# Tuning a nanobody against a bacterial DNA repair methyltransferase

The target was a bacterial methylated-DNA--[protein]-cysteine S-methyltransferase.

Target sequence: MDSNKPFNQQCYDLLRQIPKGKVVTYADIAHRLGGKAYQAVGNAMANNPDVIIVPCHRVVNSNGAIGKYALGTEKKITLLQEEGVELDTDKGKVLNLDKQRHTFL

Starting nanobody, numbered sequentially rather than by an antibody scheme: EVQLVESGGGLVQPGRSLTLSCAASGFIDSTNVMGWYRQAPGKQRELVAAITAKVTYYADSVKGRFTISRDNAKNSIYLQMNSLRPEDTALYYCARYTWTGGPFTDVWGQGTQVTVSS

Predicted starting complex, target first:
Amino acid sequence: MDSNKPFNQQCYDLLRQIPKGKVVTYADIAHRLGGKAYQAVGNAMANNPDVIIVPCHRVVNSNGAIGKYALGTEKKITLLQEEGVELDTDKGKVLNLDKQRHTFL
Amino acid sequence: EVQLVESGGGLVQPGRSLTLSCAASGFIDSTNVMGWYRQAPGKQRELVAAITAKVTYYADSVKGRFTISRDNAKNSIYLQMNSLRPEDTALYYCARYTWTGGPFTDVWGQGTQVTVSS
């Protein structure tokens, strides 16, 4: 990773690696960037200037909970479902998180 | 190989309407994310609207005035622009994004100029 980039841009570069139908957690991004900056990762997701295009909707909580989204939780669920992510919509969670989880290179 | 061609730009008076079109000359999967960006002189390119199979997005500056739509049979997207303002003056680009895993791949058109002036 290029540590000379702004932190938010480093987050967005990682997001671009997440394929359709897969998710990662906030912790996955923080750890890939060499730290525990969970709040800063969350702030980067909230400030994404290229909503949908840079797929911050593919970032979920470590317990599988879908979480907040710039366009609201309903749109996050819709985006994940149309991309083929299996969800428990009643509980607001990704089913079998590890099965649908992307591992950063 | 996909090419995107924008059309429909022009010089219009404030308050008038334009419809921008973007035609793809290659395969467009209905699951692709498509969008409209714009860039005014001396400014950064900004996302104006985006569309997926079921979700649309609009920048706050255009919400309520612009409508993005998609015709998959024609491999095209459109931007209906109502109540145009001088601040909407920009070069408008159509873009497509593919989620292939690995480096982000996008395809851009050449742009169509919209000028809103009295």

All structures and outcomes described here were predicted by computation, and none was measured.

## 1. F104V

F104V, in the binder's third recognition loop (CDR3), ranked about level with the starting sequence, which remained the parent. Phe104 had rested against target Arg16, and the smaller valine did the same, while binder Asp106 gained a salt bridge to that arginine. The aromatic ring therefore seemed dispensable, although the new charge pair may have offset some lost packing.

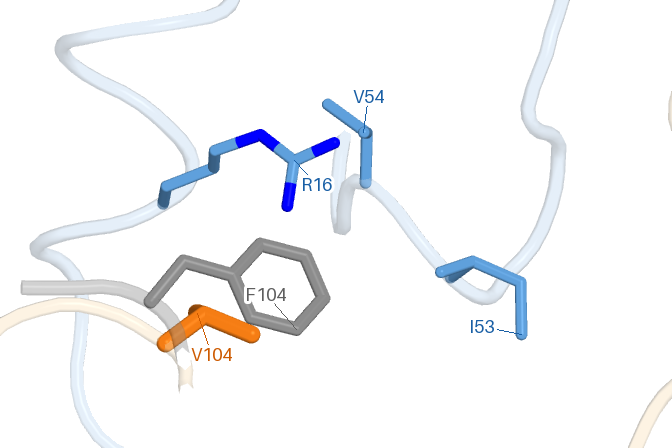
F104V near target Arg16, Ile53 and Val54, with the old side chain in gray, the new one in orange and target residues in blue. Only one of the repeated predictions is pictured each time, with dashes for its possible hydrogen bonds; some don't hold up in repeat predictions, and the text doesn't count them.

## 2. V55Q

V55Q, in CDR2, ranked far lower than the parent sequence and was dropped. Val55 had nestled against Thr78 and Leu79 on a target helix, but with glutamine the binder could not be placed reliably on the target. A longer, polar side chain probably suited this largely nonpolar contact poorly.

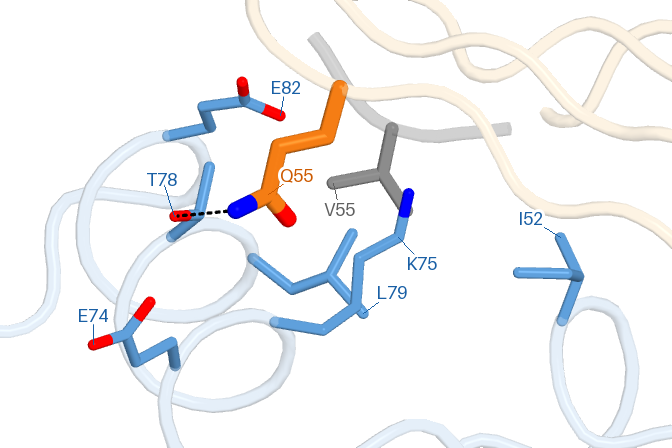
V55Q with target Ile52, Glu74, Lys75, Thr78, Leu79 and Glu82.

## 3. V55Y

Tyrosine at the same position, V55Y, gave a large predicted loss and was also discarded. The modelled complex was again too uncertain for its contacts to be read. Tyrosine offers plenty of nonpolar surface, so the result suggested that size and shape also mattered beside target Thr78 and Leu79.

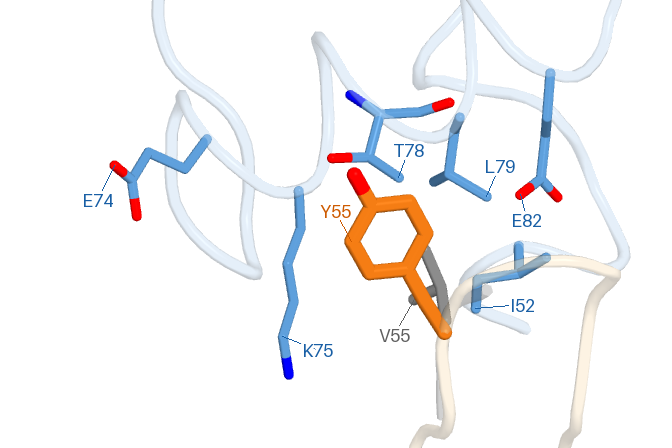
V55Y laid onto the parent's pose, with target Ile52, Glu74, Lys75, Thr78, Leu79 and Glu82.

## 4. N32D

The CDR1 variant N32D ranked higher and became the parent sequence. Asn32 had made no lasting contact with the target, whereas Asp32 formed a salt bridge with target Lys20. Binder Trp99 also gained contact with target Pro19. Aspartate has nearly the same shape as asparagine, so the likely benefit was its negative charge, placed beside a lysine that binder Thr31 already reached through a hydrogen bond.

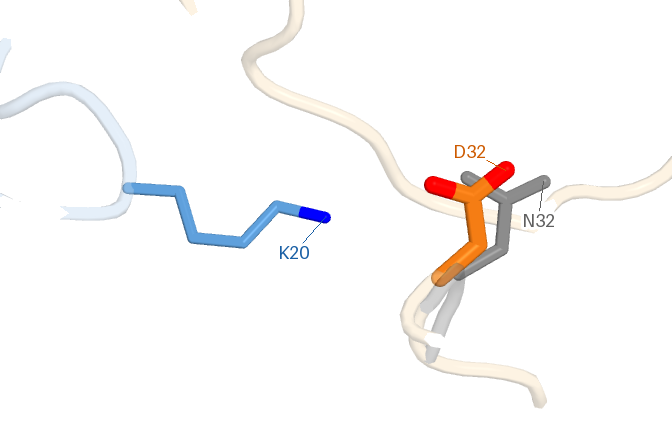
N32D beside target Lys20.

## 5. P103T

P103T, in CDR3, left the ranking essentially unchanged and was not kept. Pro103 had only grazed target Arg16, and threonine found no steady partner. The position appeared to lie at the rim of the interface, where neither side chain contributed much.

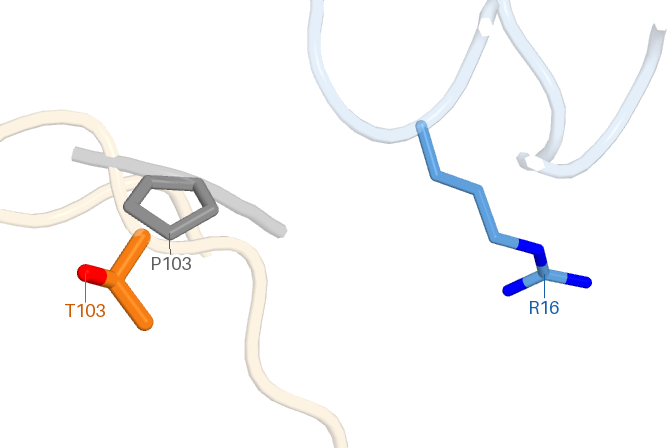
P103T beside target Arg16.

## 6. V55A

V55A was predicted to destabilize the complex severely, so valine stayed. In the parent sequence, Val55 lay against target Lys75, Thr78 and Leu79, while the alanine variant yielded no trustworthy arrangement of the two proteins. Alanine is nonpolar but lacks valine's branching methyl groups, which suggested that this space needed to be filled.

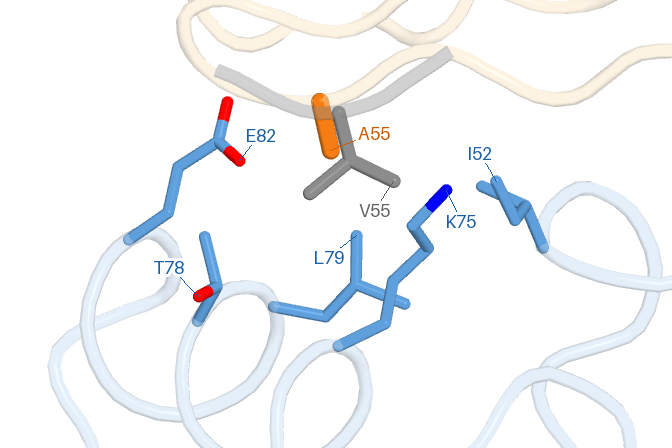
V55A with target Ile52, Lys75, Thr78, Leu79 and Glu82.

## 7. Y97V

With Y97V in CDR3, the variant ranked about the same, and the parent sequence was retained. Valine touched target Ile53, as tyrosine had. Around that isoleucine, binder Ala50 gained a contact and binder Trp99 lost one. A smaller nonpolar side chain seemed adequate here, with the neighbouring changes perhaps cancelling out.

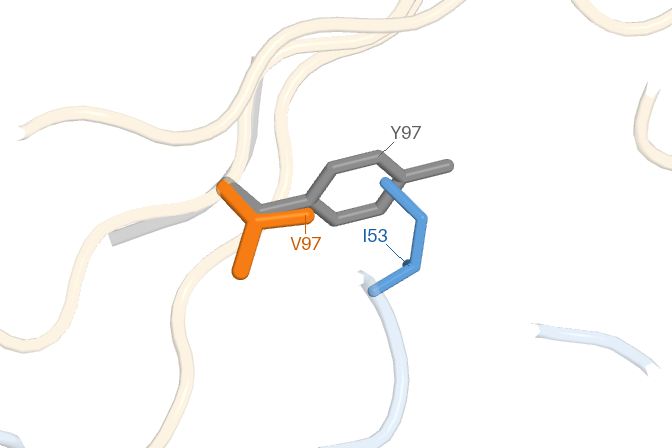
Y97V beside target Ile53.

## 8. V55P

V55P ranked far worse and was set aside. Valine's fit against target Lys75, Thr78 and Leu79 gave way to a complex that could not be modelled with confidence. Proline is close to valine in size, but its ring constrains the backbone and removes the amide hydrogen, so it may have distorted CDR2.

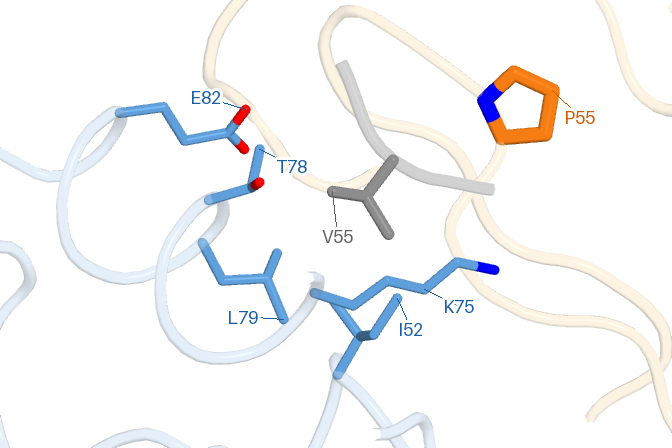
V55P laid onto the parent's pose, with target Ile52, Lys75, Thr78, Leu79 and Glu82.

## 9. K54G

K54G, also in CDR2, brought a predicted loss and was not carried forward. Glycine preserved the backbone hydrogen bond to target Glu82 but lost the contact that Lys54 had made with target Thr78. Lysine's long hydrocarbon stem can serve as a packing surface, and its removal, perhaps together with glycine's flexibility, plausibly accounted for the loss.

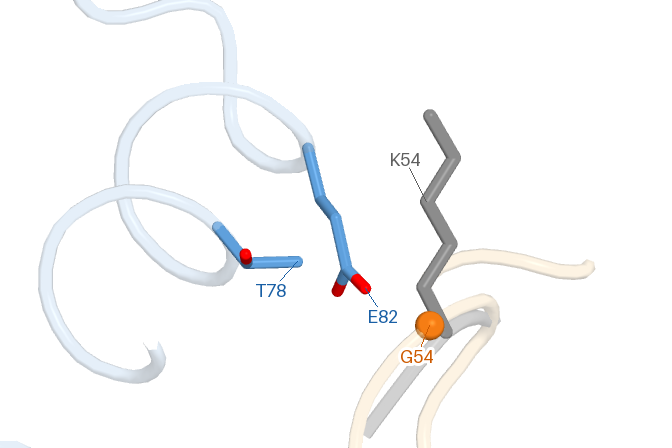
K54G with target Thr78 and Glu82.

## 10. V33P+Y57N

Together, V33P+Y57N were predicted to stabilize the complex, and both entered the parent sequence. In CDR1, Pro33 sat against target Ile52 and Ile53, as valine had. In CDR2, Asn57 kept tyrosine's contacts with target Val51 and Leu71, reached Ile52 as well, and formed a hydrogen bond to the Val51 backbone.

Elsewhere, binder Asp29 gained a salt bridge to target Lys20, and binder Ala50 met target Ile52 and Ile53, while binder Trp99 lost touch with Ile53. A closer fit to the target loop bearing these isoleucines seemed likely, but this variant alone could not show which substitution was responsible.

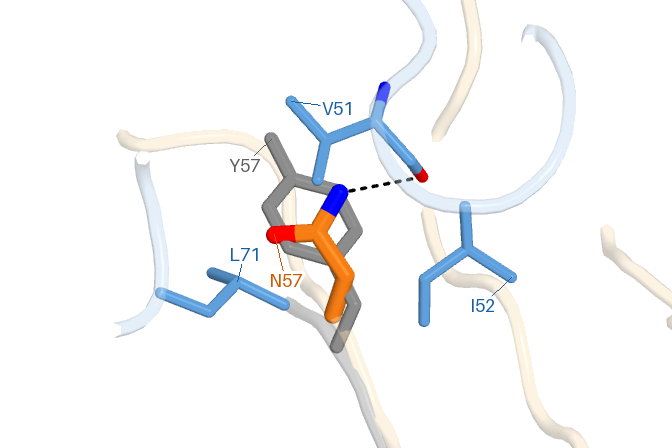
Y57N with target Val51, Ile52 and Leu71.

## 11. N57Y

N57Y, which restored tyrosine while keeping Pro33, ranked lower, so asparagine stayed. Tyr57 still touched target Val51 and Leu71 but lacked the backbone hydrogen bond and the Ile52 contact. Binder Thr56 gained a backbone hydrogen bond to target Lys75, and binder Trp99 lost contact with target Arg58. This reversal showed that Asn57 mattered in its own right, probably because its short amide could reach the target backbone. The separate value of Pro33 remained unknown.

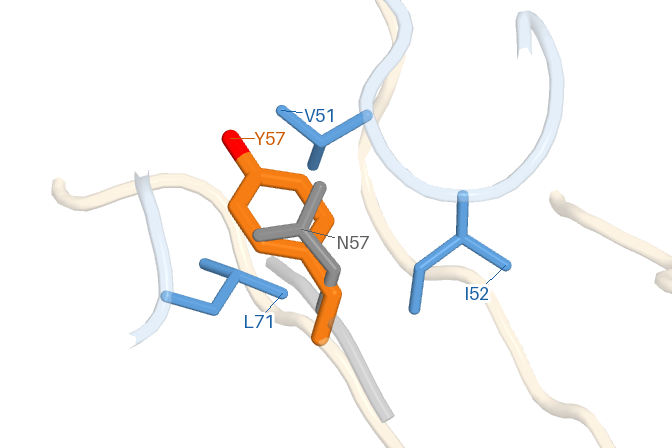
N57Y with target Val51, Ile52 and Leu71.

## 12. T56Y

The CDR2 substitution T56Y ranked worse and was dropped. Threonine and tyrosine both merely brushed target Ile52, Leu71 and Lys75, so the ring added no new contact. Next door, however, binder Asn57 lost its hydrogen bond to the backbone of target Val51. The cost was probably indirect, with the bulkier residue disturbing its neighbour.

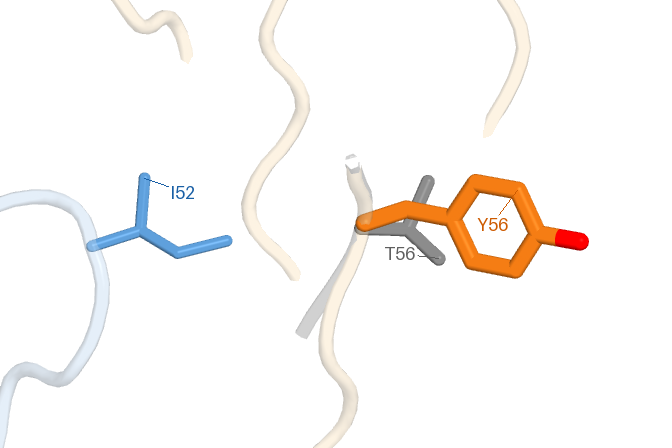
T56Y beside target Ile52.

## 13. N57E

N57E produced a large predicted loss, leaving the parent sequence unchanged. Glutamate kept the contact with target Leu71 and formed a salt bridge with target Lys75, to which binder Thr56 also gained a backbone hydrogen bond. In exchange, it gave up asparagine's hydrogen bond and its packing against target Val51 and Ile52, and binder Val55 lost Ile52 too. A charged glutamate cannot donate a hydrogen bond as asparagine can, and the new charge pair apparently did not make up for a poorer fit to the loop.

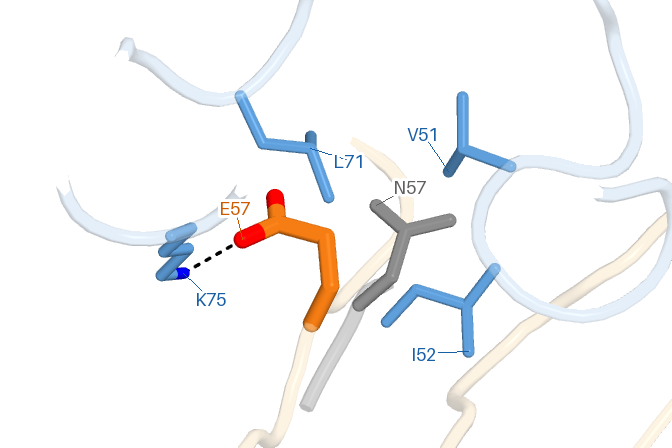
N57E with target Val51, Ile52, Leu71 and Lys75.

## 14. W99E

W99E, in CDR3, was predicted to destabilize the complex and was not adopted. Trp99 had lain against target Pro19, Pro55 and Arg58 and formed a hydrogen bond to the backbone of target Arg16. Glutamate instead made a salt bridge with Arg58, touched target Lys20 and hydrogen-bonded to its backbone. Proline rings and arginine pair well with aromatic faces, so tryptophan's broad surface was probably worth more than these replacements.

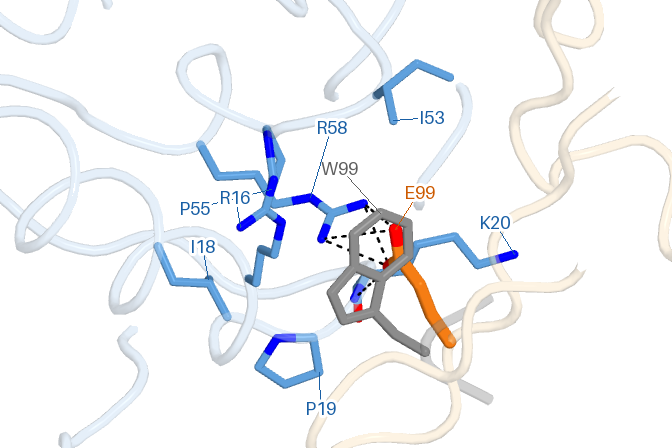
W99E with target Arg16, Ile18, Pro19, Lys20, Ile53, Pro55 and Arg58.

## 15. Y97F

Y97F gave a predicted gain and was taken into the parent sequence. Both side chains leaned on target Ile53, so the contacts did not explain the difference. One possibility was that shedding the hydroxyl helped beside a nonpolar residue, and that the neutral Y97V variant had offset the same benefit by losing the ring.

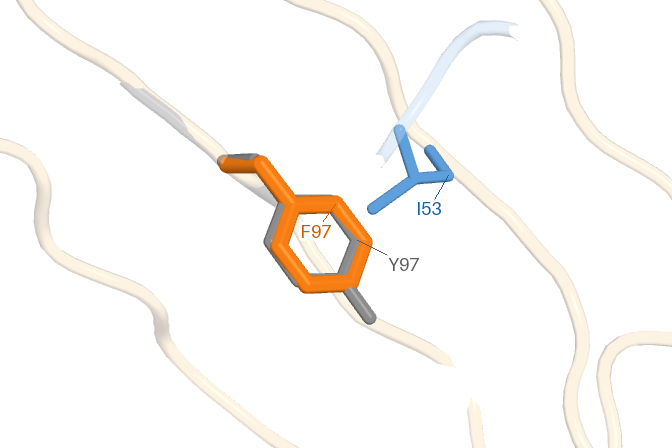
Y97F beside target Ile53.

## 16. V55Y

V55Y, now made in the updated parent sequence, ranked far lower and was rejected. Tyrosine kept valine's contacts with target Lys75, Thr78 and Leu79 and added a hydrogen bond to Thr78, but no longer reached target Ile52.

The changes spread to other residues. Binder Thr52 lost its contact with target Leu79 and its hydrogen bond to target Glu82, touching target Ile52 instead. Binder Ala50 lost Ile52, while binder Tyr37 gained target Ile53. The large ring appeared to push the rest of CDR2 out of its fit.

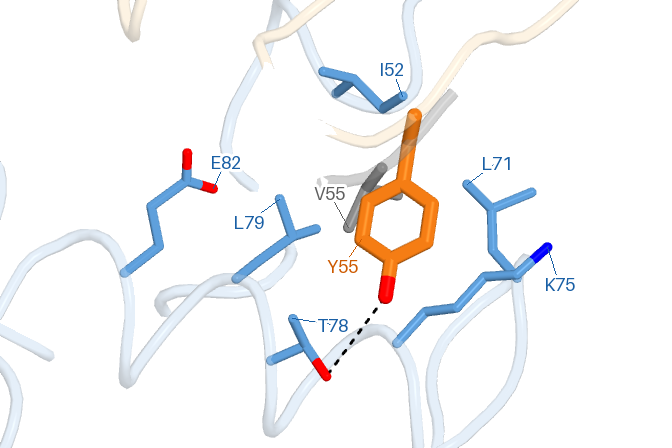
V55Y with target Ile52, Leu71, Lys75, Thr78, Leu79 and Glu82.

## The best design

The best design was variant 15, which carried N32D+V33P+Y57N+Y97F. It ranked far higher than the starting nanobody, and its interface was predicted with confidence.

Final sequence: EVQLVESGGGLVQPGRSLTLSCAASGFIDSTDPMGWYRQAPGKQRELVAAITAKVTNYADSVKGRFTISRDNAKNSIYLQMNSLRPEDTALYYCARFTWTGGPFTDVWGQGTQVTVSS

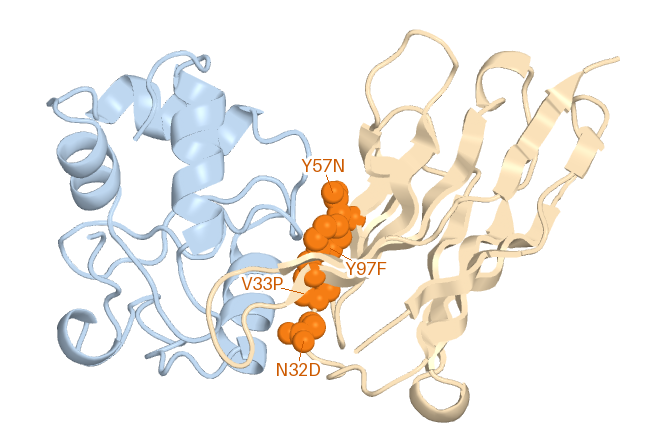
The whole final complex, with the target in pale blue, the binder in pale orange and the side chains that differ from the start as orange spheres.

## What this target wants from a binder

Against the target helix bearing Lys75, Thr78 and Leu79, the predictions favored a compact, branched, nonpolar residue at binder position 55. Valine ranked far above glutamine, tyrosine, alanine and proline. Nearby, binder Thr52 and the Lys54 backbone formed hydrogen bonds to target Glu82, and lysine was preferred to glycine at position 54.

Along the target loop from Asp50 to Ile53, they favored nonpolar cover combined with well-placed hydrogen bonds. Binder Pro33, Leu47, Ala50 and Phe97 surrounded Ile53, with phenylalanine preferred to tyrosine at position 97. Binder Tyr37 hydrogen-bonded to Asp50, and Asn57, which outranked tyrosine and glutamate, did so to the target's Val51 backbone.

Around target Lys20, the predictions favored negative charge in CDR1, where Asp32 worked alongside Asp29 and the hydrogen-bonding Thr31. For the patch formed by target Pro19, Pro55 and Arg58, they preferred the broad aromatic ring of binder Trp99.

The predictions argued against replacing binder Val55 and against adding bulk at position 56. They also disfavored trading a close fit for a salt bridge, since glutamate gained one at both position 57 and position 99 and still ranked lower.